The target was a 2'-5' RNA ligase family protein from an unclassified Colwellia, possibly a single domain of it.

Target sequence: MKLLAVIVEFNSTMKTNALEAWKRLKDKQSISFISDNSPCPHFMLLSGVSFDRLSQLRNILNELASEHPRCQIKGNGIGIFVRDTPVIHIRWNICPNITSLQQDILCQLCNEVDQNWVAKSSLAYKDSSYESLNVSLGLLSDLDFESYMHVESIAIYRIETGRPEKKLYEFMLNKLEQSS

Starting minibinder sequence: MKREGYREFAFVLLGKEFYIYWDKNSEESKKNLKKLMKELEEAIKERIKNGDDDDDLEELISLILIFKQVLNN

Computed backbone of the complex, before any changes:
Amino acid sequence: MKLLAVIVEFNSTMKTNALEAWKRLKDKQSISFISDNSPCPHFMLLSGVSFDRLSQLRNILNELASEHPRCQIKGNGIGIFVRDTPVIHIRWNICPNITSLQQDILCQLCNEVDQNWVAKSSLAYKDSSYESLNVSLGLLSDLDFESYMHVESIAIYRIETGRPEKKLYEFMLNKLEQSS
Amino acid sequence: MKREGYREFAFVLLGKEFYIYWDKNSEESKKNLKKLMKELEEAIKERIKNGDDDDDLEELISLILIFKQVLNN
């Protein structure tokens, strides 16, 4: 099944640190599901859109991106969801502009808001383990995931089981930033 | 982003704060937290057997004690 997601790609210091985390997890712990399957560390704004809606989604984002200001979000450290394998992730403090953008996209798609959506960026899942969790967190302990990141664009990714994620389109947000 | 039943607690490892999220109302989440605790206990046993005595080991032991308290309530 081919699906679409709306993505904020990492940039600047957050990108550098996330790529280093991917490298350490792969090299030292053989944890590579994410790094093998994604072209760029990213923050998922929404997902699960049918691929048949690509033209619609593209038109929505082209219009909405021009209306939504660029903003900053701040990393808020590392979290772990306790699931069948541990999900190691970057926590985010997002701005209202990002929440508004997500809601506007969902409204235009006539989709319901996901009440369980959490602002996060996964570093490890599926091939992570509880046995190695302490060591894995130790490898990340000297990386800074509390920096600010400017959100200047959004992208559409193709998501398909058994294939790496692929960036299809990118849309620049409005240069006028709102003060927080 | 509300999550009914989710609980958060923090711990420190190598001077860095990490956050664990689990769902108090989910038997699957409780089972996975017990699995994490069991794996940490086995790792602690192996490190003690190998003669390790470092700050990371003490932090792991402290985390397990917290887990036991949380799971017993």
């Amino acid at each position: 099944m081919k699906l679409l997601a709306v993505i904020v790609e990492f940039n600047s210091t957050m990108k550098t640190n996330a790529l280093e985390a991917w490298k350490r997890l792969k090299d030292k712990q053989s944890i590579s599901f994410i790094s093998d399957n994604s072209p760029c560390p990213h923050f998922m704004l929404l997902s699960g859109v049918s691929f048949d809606r690509l033209s619609q989604l593209r038109n929505i984002l082209n219009e909405l991106a021009s209306e939504h200001p660029r903003c900053q979000i701040k990393g808020n450290g590392i979290g772990i969801f306790v699931r069948d394998t541990p999900v190691i992730h970057i926590r985010w403090n997002i701005c209202p502009n990002i929440t508004s953008l997500q809601q506007d996209i969902l409204c235009q798609l006539c989709n319901e808001v996901d009440q369980n959506w959490v602002a996060k960026s996964s570093l490890a899942y599926k091939d992570s383990s509880y046995e190695s969790l302490n060591v894995s967190l130790g490898l990340l302990s000297d990386l800074d995931f509390e920096s600010y990141m400017h959100v200047e664009s959004i992208a559409i990714y193709r998501i398909e089981t058994g294939r790496p994620e692929k960036k299809l389109y990118e849309f620049m947000l409005n240069k006028l930033e709102q003060s927080s | 982003m509300k999550r009914e039943g989710y609980r958060e607690f923090a711990f420190v490892l190598l001077g860095k704060e990490f956050y664990i999220y689990w769902d108090k109302n989910s038997e699957e989440s409780k089972k996975n937290l017990k699995k994490l605790m069991k794996e940490l206990e086995e790792a602690i046993k192996e490190r003690i057997k190998n003669g390790d005595d470092d700050d990371d080991l003490e932090e792991l032991i402290s985390l397990i004690l917290i887990f036991k308290q949380v799971l017993n309530n």

The target site comprised a strand running from I78 to V82, neighbouring strand residues H89 and R91, a helical face from Y130 to S141, and loops carrying R83, D84, N116, V118 and K120. The binder's second strand paired with the target through backbone hydrogen bonds from Y19 and Y21, while its first helix lay against target V82 and Y130.

All structures and binding effects here were computed, and none was measured. Each mutant was built on and compared with the reference, the best design up to that point.

## Mutant 1: E39F

E39F greatly increased predicted affinity. In the binder's first helix, E39 had rested against target Y130 and E131, close to the latter's negative charge. F39 instead lay against target L133, N134 and L137. The mutation probably both relieved repulsion and covered a largely hydrophobic patch. This became the reference.

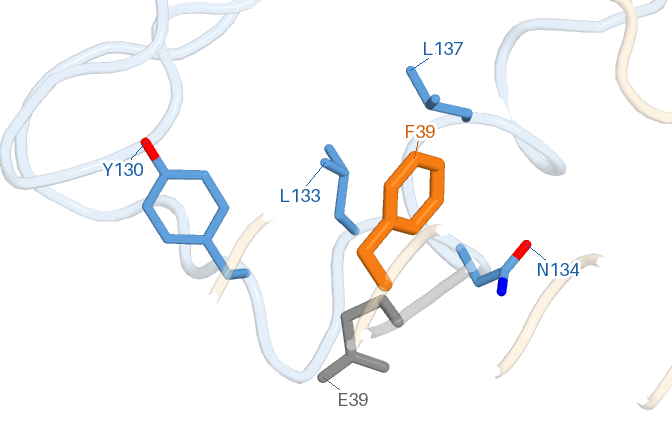
E39F near target Y130, L133, N134 and L137, with the old binder overlaid on the new pose (old side chain gray, new orange, target residues blue). These views use one predicted model apiece and draw its polar contacts as dashes; the text goes by what most predictions agree on, which may be fewer bonds.

## Mutant 2: N32G

With N32G, predicted binding was sharply reduced. Binder N32, also in the first helix, had hydrogen-bonded to target D84 and the backbone of R83. Glycine only grazed this loop, and a new salt bridge from binder K35 to target D84 apparently could not compensate. Glycine's flexibility may also have loosened the helix.

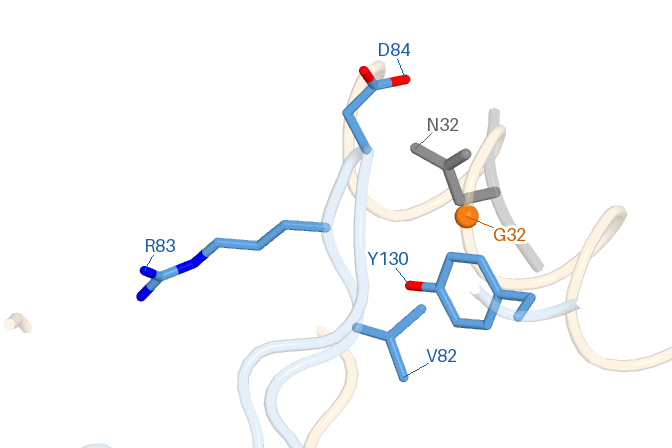
N32G beside target V82, R83, D84 and Y130.

## Mutant 3: E8Y/Y19R

E8Y/Y19R caused a large decrease in predicted affinity. Both strand positions faced target R91. Binder Y8 lost the glutamate's salt bridge, while R19 kept the backbone pairing but brought a positive charge near R91. Binder Y21 also lost its hydrogen bond to that arginine. Trading attraction for repulsion was a plausible cause, although neither mutation was tested alone.

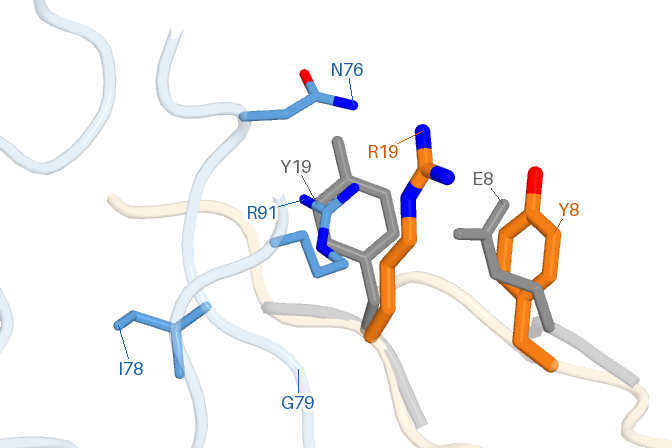
E8Y/Y19R with target N76, I78, G79 and R91.

## Mutant 4: F39L/I64F

Predicted binding was strongly reduced by F39L/I64F. Binder L39 touched target Y130 and E131 instead of the phenylalanine's partners L133, N134 and L137, suggesting that leucine filled the space less well. Position 64, in the binder's second helix, had no lasting target contact with either side chain, but could have affected the fold.

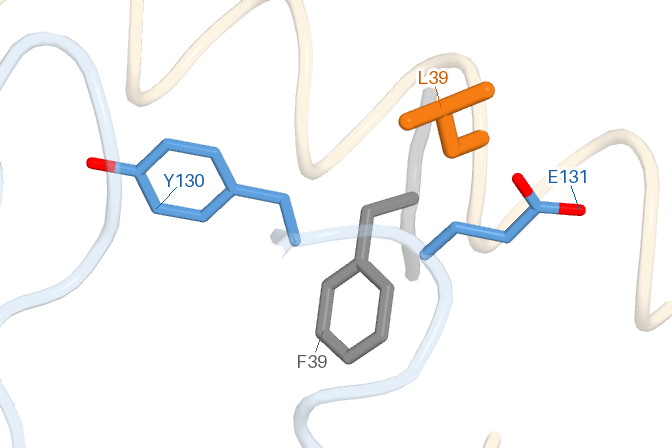
F39L near target Y130 and E131, with the old binder overlaid on the new pose.

## Mutant 5: I20L/N32G

For I20L/N32G, predicted affinity decreased. Glycine again removed the hydrogen bonds to target R83 and D84. On the binder's pairing strand, however, L20 settled against target I80 and V82, which isoleucine had only brushed. The decrease was smaller than with N32G alone, so leucine seemed to offset some of the loss.

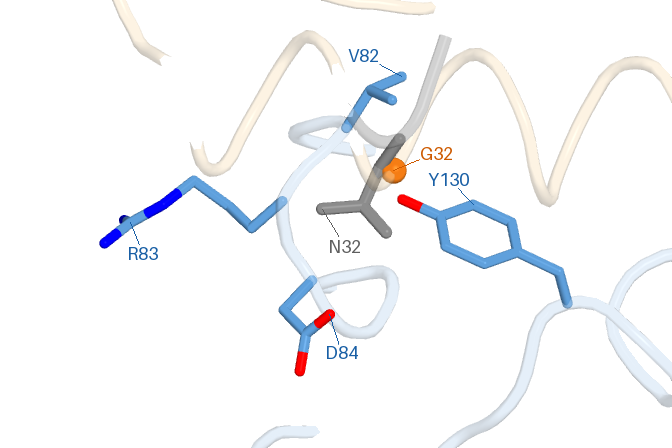
N32G with target V82, R83, D84 and Y130.

## Mutant 6: Y6K/K16L/E42I/A43V

Y6K/K16L/E42I/A43V reduced predicted binding, and the pose shifted. Binder K6 lost the tyrosine's contact with target F81 and its hydrogen bond to R83. L16 met target I78 and L137 but gave up the lysine's hydrogen bond to the L143 backbone. In the first helix, I42 remained peripheral and V43 reached target N134. Binder E17 replaced E8 as the salt-bridge partner of target R91, so the interface changed too broadly to blame one mutation.

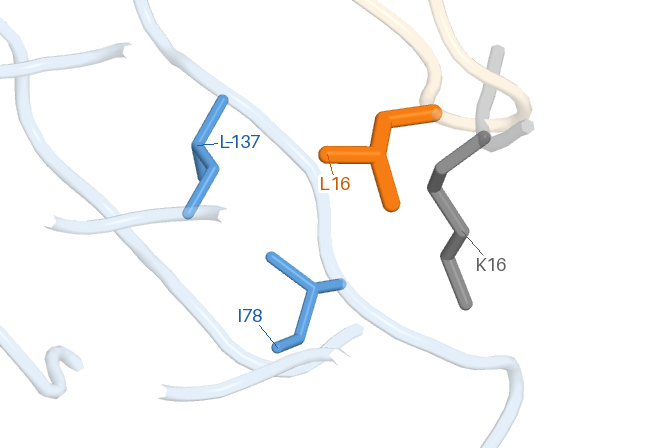
K16L near target I78 and L137, with the old binder overlaid on the new pose.

## Mutant 7: R3Y/L14Y

R3Y/L14Y improved predicted binding. Both positions lay in binder loops. R3 had leaned on target V118, whereas Y3 also reached F81 and K120. L14 had touched target S141, whereas Y14 stretched along N134, L137, G138 and S141 and hydrogen-bonded to N134. Tyrosine's broad ring and polar tip probably suited these mixed surfaces, though the separate contributions were unknown. Both mutations were carried forward.

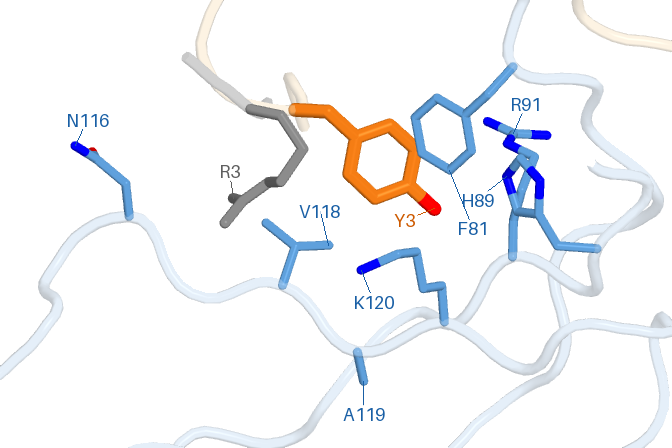
R3Y among target residues including F81, H89, V118 and K120.

## Mutant 8: K2S/L63F

Predicted affinity decreased with K2S/L63F. Near the binder's N-terminus, K2 had skimmed target V118, and S2 made similarly faint contacts with F81, D114, N116 and K120. Position 63, in the second helix, stayed clear of the target. Elsewhere, binder M1 and Y3 gained contacts, while E28 and S29 lost theirs with target V82 to D84.

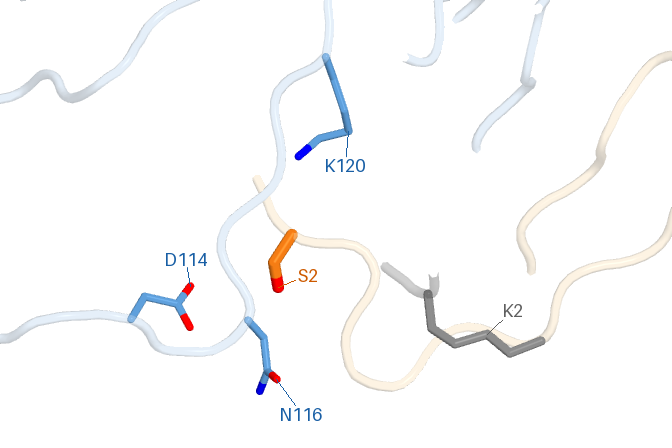
K2S near target D114, N116 and K120, with the old binder overlaid on the new pose.

## Mutant 9: L63F

L63F alone also reduced predicted binding, so it could have accounted for the previous result. Neither side chain engaged the target, yet binder E28 again lost contact with target R83 and D84. Direct contacts offered no explanation, but the larger ring may have disturbed the binder's internal packing.

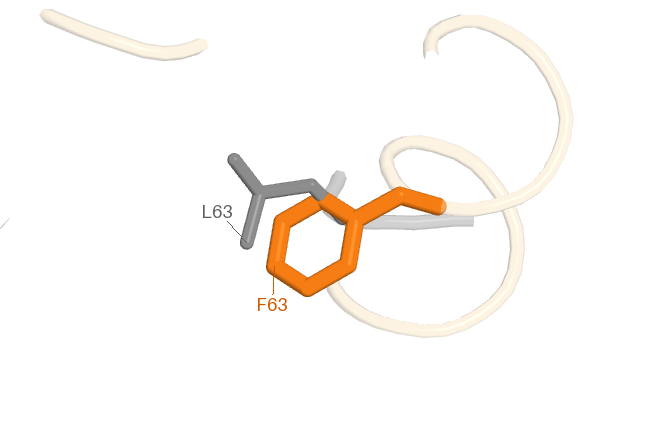
L63F, with no target residue close enough to be drawn.

## Mutant 10: E4R

E4R left predicted binding essentially unchanged. Both side chains at this binder loop position rested against target N116, a neutral residue, which may explain why reversing the charge mattered so little. The reference stayed as it was.

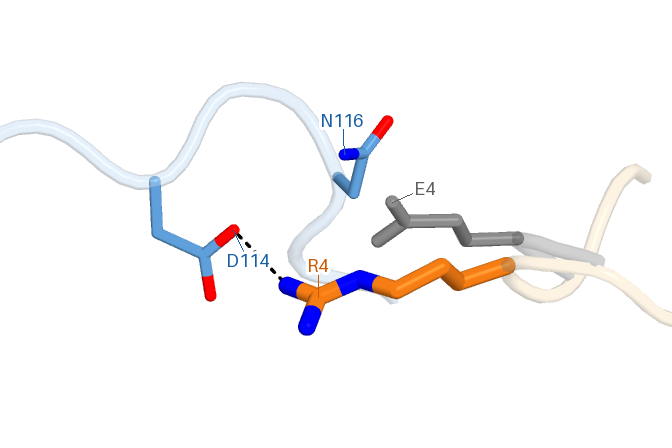
E4R beside target D114 and N116.

## Mutant 11: E4R/I20L

Predicted affinity increased with E4R/I20L. Binder R4 remained against target N116, while L20 again made firmer contact than isoleucine with target I80 and V82. Binder F11 and L36 also gained contacts with target L137 and L133, respectively. Since E4R alone had been neutral, leucine was the likely source of the gain, perhaps because its branching fitted this hydrophobic surface better. The double mutant became the reference.

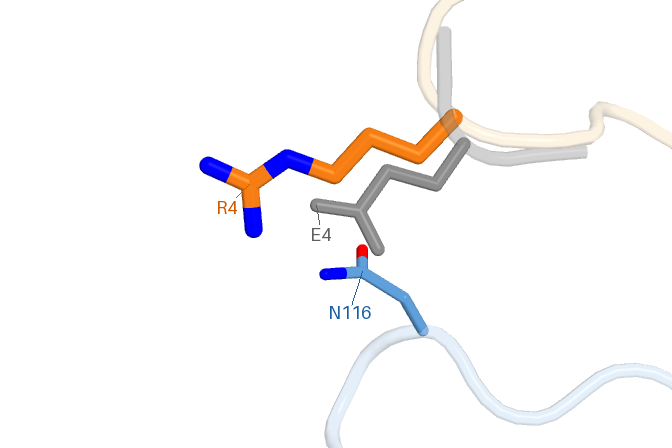
E4R next to target N116.

## Mutant 12: R4S/K16D/N32K/L36W

R4S/K16D/N32K/L36W drastically reduced predicted binding. No reliable pose emerged, so the new contacts could not be read. In the reference, binder K16 and N32 had hydrogen-bonded to the target backbone at L143 and R83, L36 had nestled against Y130 and L133, and R4 had touched N116. Lost hydrogen bonds and crowding by tryptophan were possible causes.

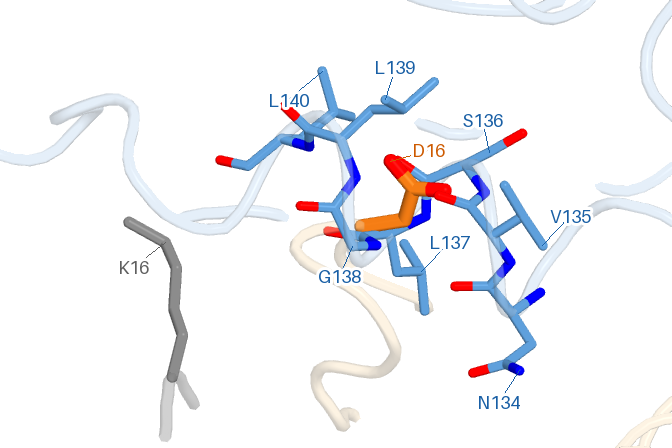
K16D near target N134 to L140, with the mutant overlaid on the earlier design's pose.

## Mutant 13: Y14Q/Y21E/L36R/F39L

With Y14Q/Y21E/L36R/F39L, predicted affinity decreased steeply and the binder moved. Its Q14 lost the hydrogen bonds to target N134, R36 left L133, and L39 made no persistent contact. There were polar gains: binder E21 formed a salt bridge with target R91 and a hydrogen bond to H89, and R36 bonded to the D84 backbone. These apparently could not replace the surface covered by the aromatic rings and L36.

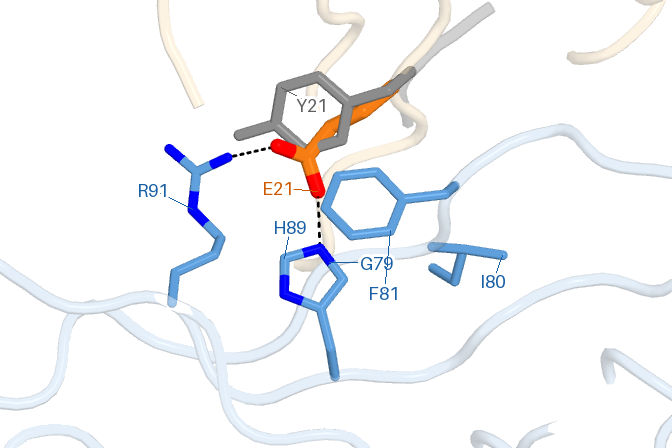
Y21E with target G79, I80, F81, H89 and R91.

## Mutant 14: N32V/L36F

N32V/L36F decreased predicted affinity. Binder V32 touched target R83, D84 and Y130, but its nonpolar side chain could not reproduce the hydrogen bond to the R83 backbone. Binder F36 kept target Y130 but exchanged L133 for V82. Either loss might have outweighed the added hydrophobic contact.

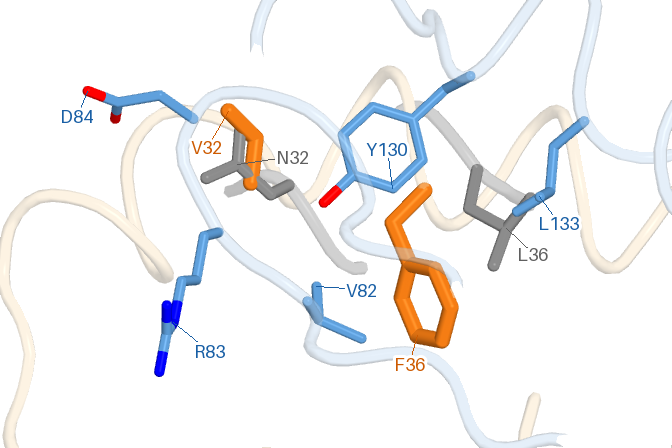
N32V/L36F among target V82, R83, D84, Y130 and L133.

## Mutant 15: K2S/K35L/D56L/Q69A

Predicted binding was improved by K2S/K35L/D56L/Q69A. Binder L35 lay against target Y130 as lysine had, perhaps offering the ring a better nonpolar partner. S2 made only glancing contacts, its neighbour Y3 gained contact with target H89, and positions 56 and 69 in the second helix stayed off the interface. These modest changes did not clearly explain the gain. All four mutations entered the reference.

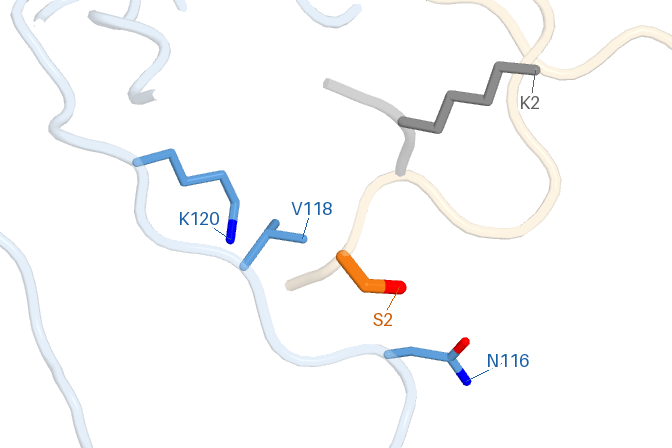
K2S near target N116, V118 and K120, with the old binder overlaid on the new pose.

## Mutant 16: F11W/L36V

F11W/L36V produced a large decrease in predicted affinity. On the binder's first strand, W11 retained the phenylalanine's partners, target I80 and L137. The shorter V36 no longer reached target L133, and binder L33 lost contact with target V82. A gap at position 36, crowding at 11, or both could have spoiled the hydrophobic fit.

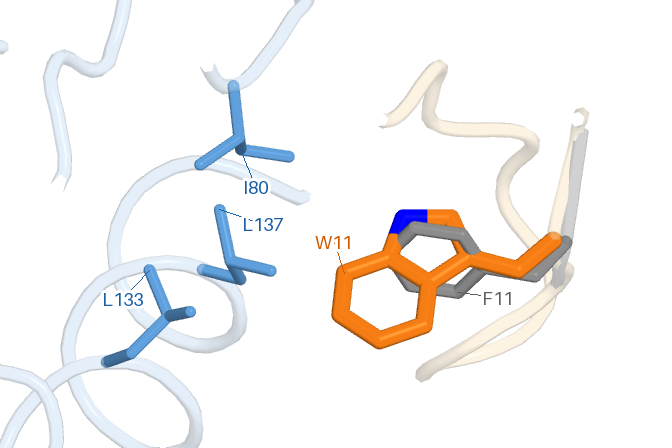
F11W against target I80, L133 and L137.

## Mutant 17: R4Q

After R4Q, predicted binding was about unchanged. Binder Q4 stayed against target N116 and added a hydrogen bond to it, perhaps too exposed to water to bring much benefit. Negative, positive and neutral side chains had thus fared similarly here, and the reference kept R4.

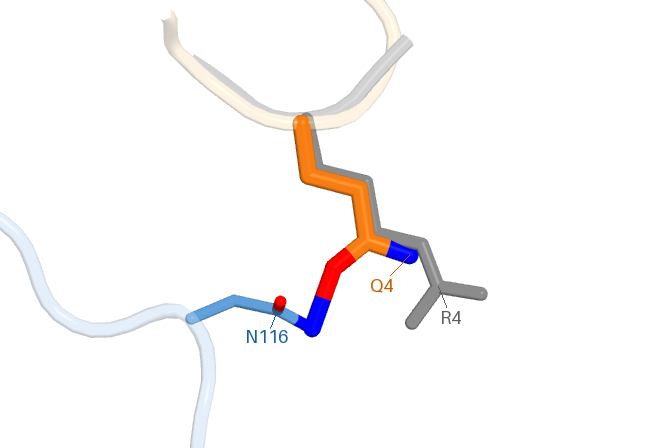
R4Q beside target N116.

## Mutant 18: Y6W/L13I/F39M/L60K

Predicted affinity decreased substantially for Y6W/L13I/F39M/L60K. Binder W6 spread over target F81, V82 and R83 but lost the hydrogen bond to R83. M39 only skimmed the target helix, where F39 had by then been resting on Y130 and E131. Binder I13 gained firmer contact with target L137, while K60 placed a charge at a formerly hydrophobic position in the second helix. Binder Y3 and Y14 also lost hydrogen bonds, to target H89 and N134, leaving several possible causes.

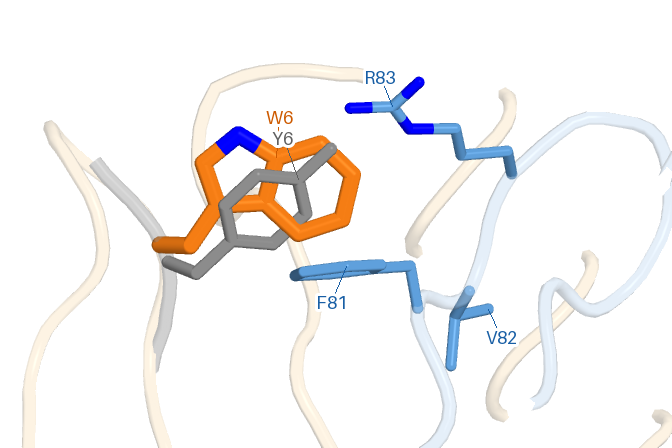
Y6W with target F81, V82 and R83.

## What the predictions favored

The best design was mutant 15, carrying K2S/R3Y/E4R/L14Y/I20L/K35L/E39F/D56L/Q69A. Its interface was modelled with confidence, and its predicted binding was greatly improved over the start.

Final sequence: MSYRGYREFAFVLYGKEFYLYWDKNSEESKKNLKLLMKFLEEAIKERIKNGDDDDLLEELISLILIFKAVLNN

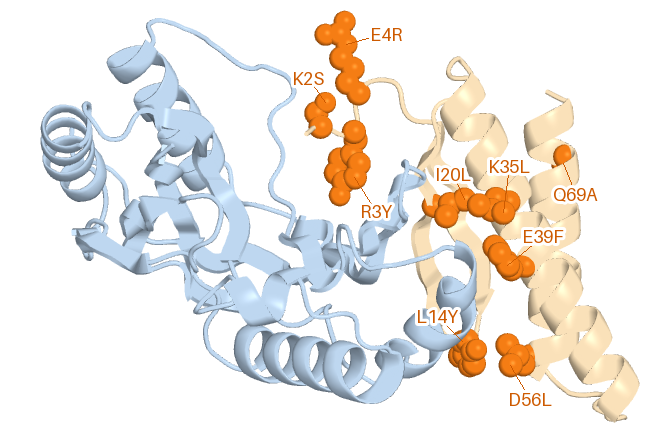
The final complex, with the target pale blue, the binder pale orange and side chains that differ from the start shown as orange spheres.

The predictions favored a binder whose strand paired with target I78 to V82 through Y19 and Y21, with well-fitted hydrophobic side chains alongside. Phenylalanine at binder position 39, against the target helix, had the clearest support, followed by leucine at 20, against target I80 and V82. Binder F11, facing target I80 and L137, and L36, facing Y130 and L133, also appeared worth keeping, although they were only replaced in combinations.

Around this core, the models favored tyrosines at binder positions 3 and 14, which combined broad contact with hydrogen bonds to target H89 and N134. They also favored N32 bonding to the target R83 backbone and, less certainly, Y6 bonding to R83, K16 to the L143 backbone, and E8 pairing with R91. Binder position 4 tolerated varied polar side chains.

The predictions argued against glycine at binder position 32, phenylalanine at 63 despite its distance from the target, and like charges near target E131 or R91. Every mutant that replaced F39 with a nonaromatic residue or changed L36 also had lower predicted affinity, suggesting that this surface needed side chains of the proper size and shape as well as hydrophobicity.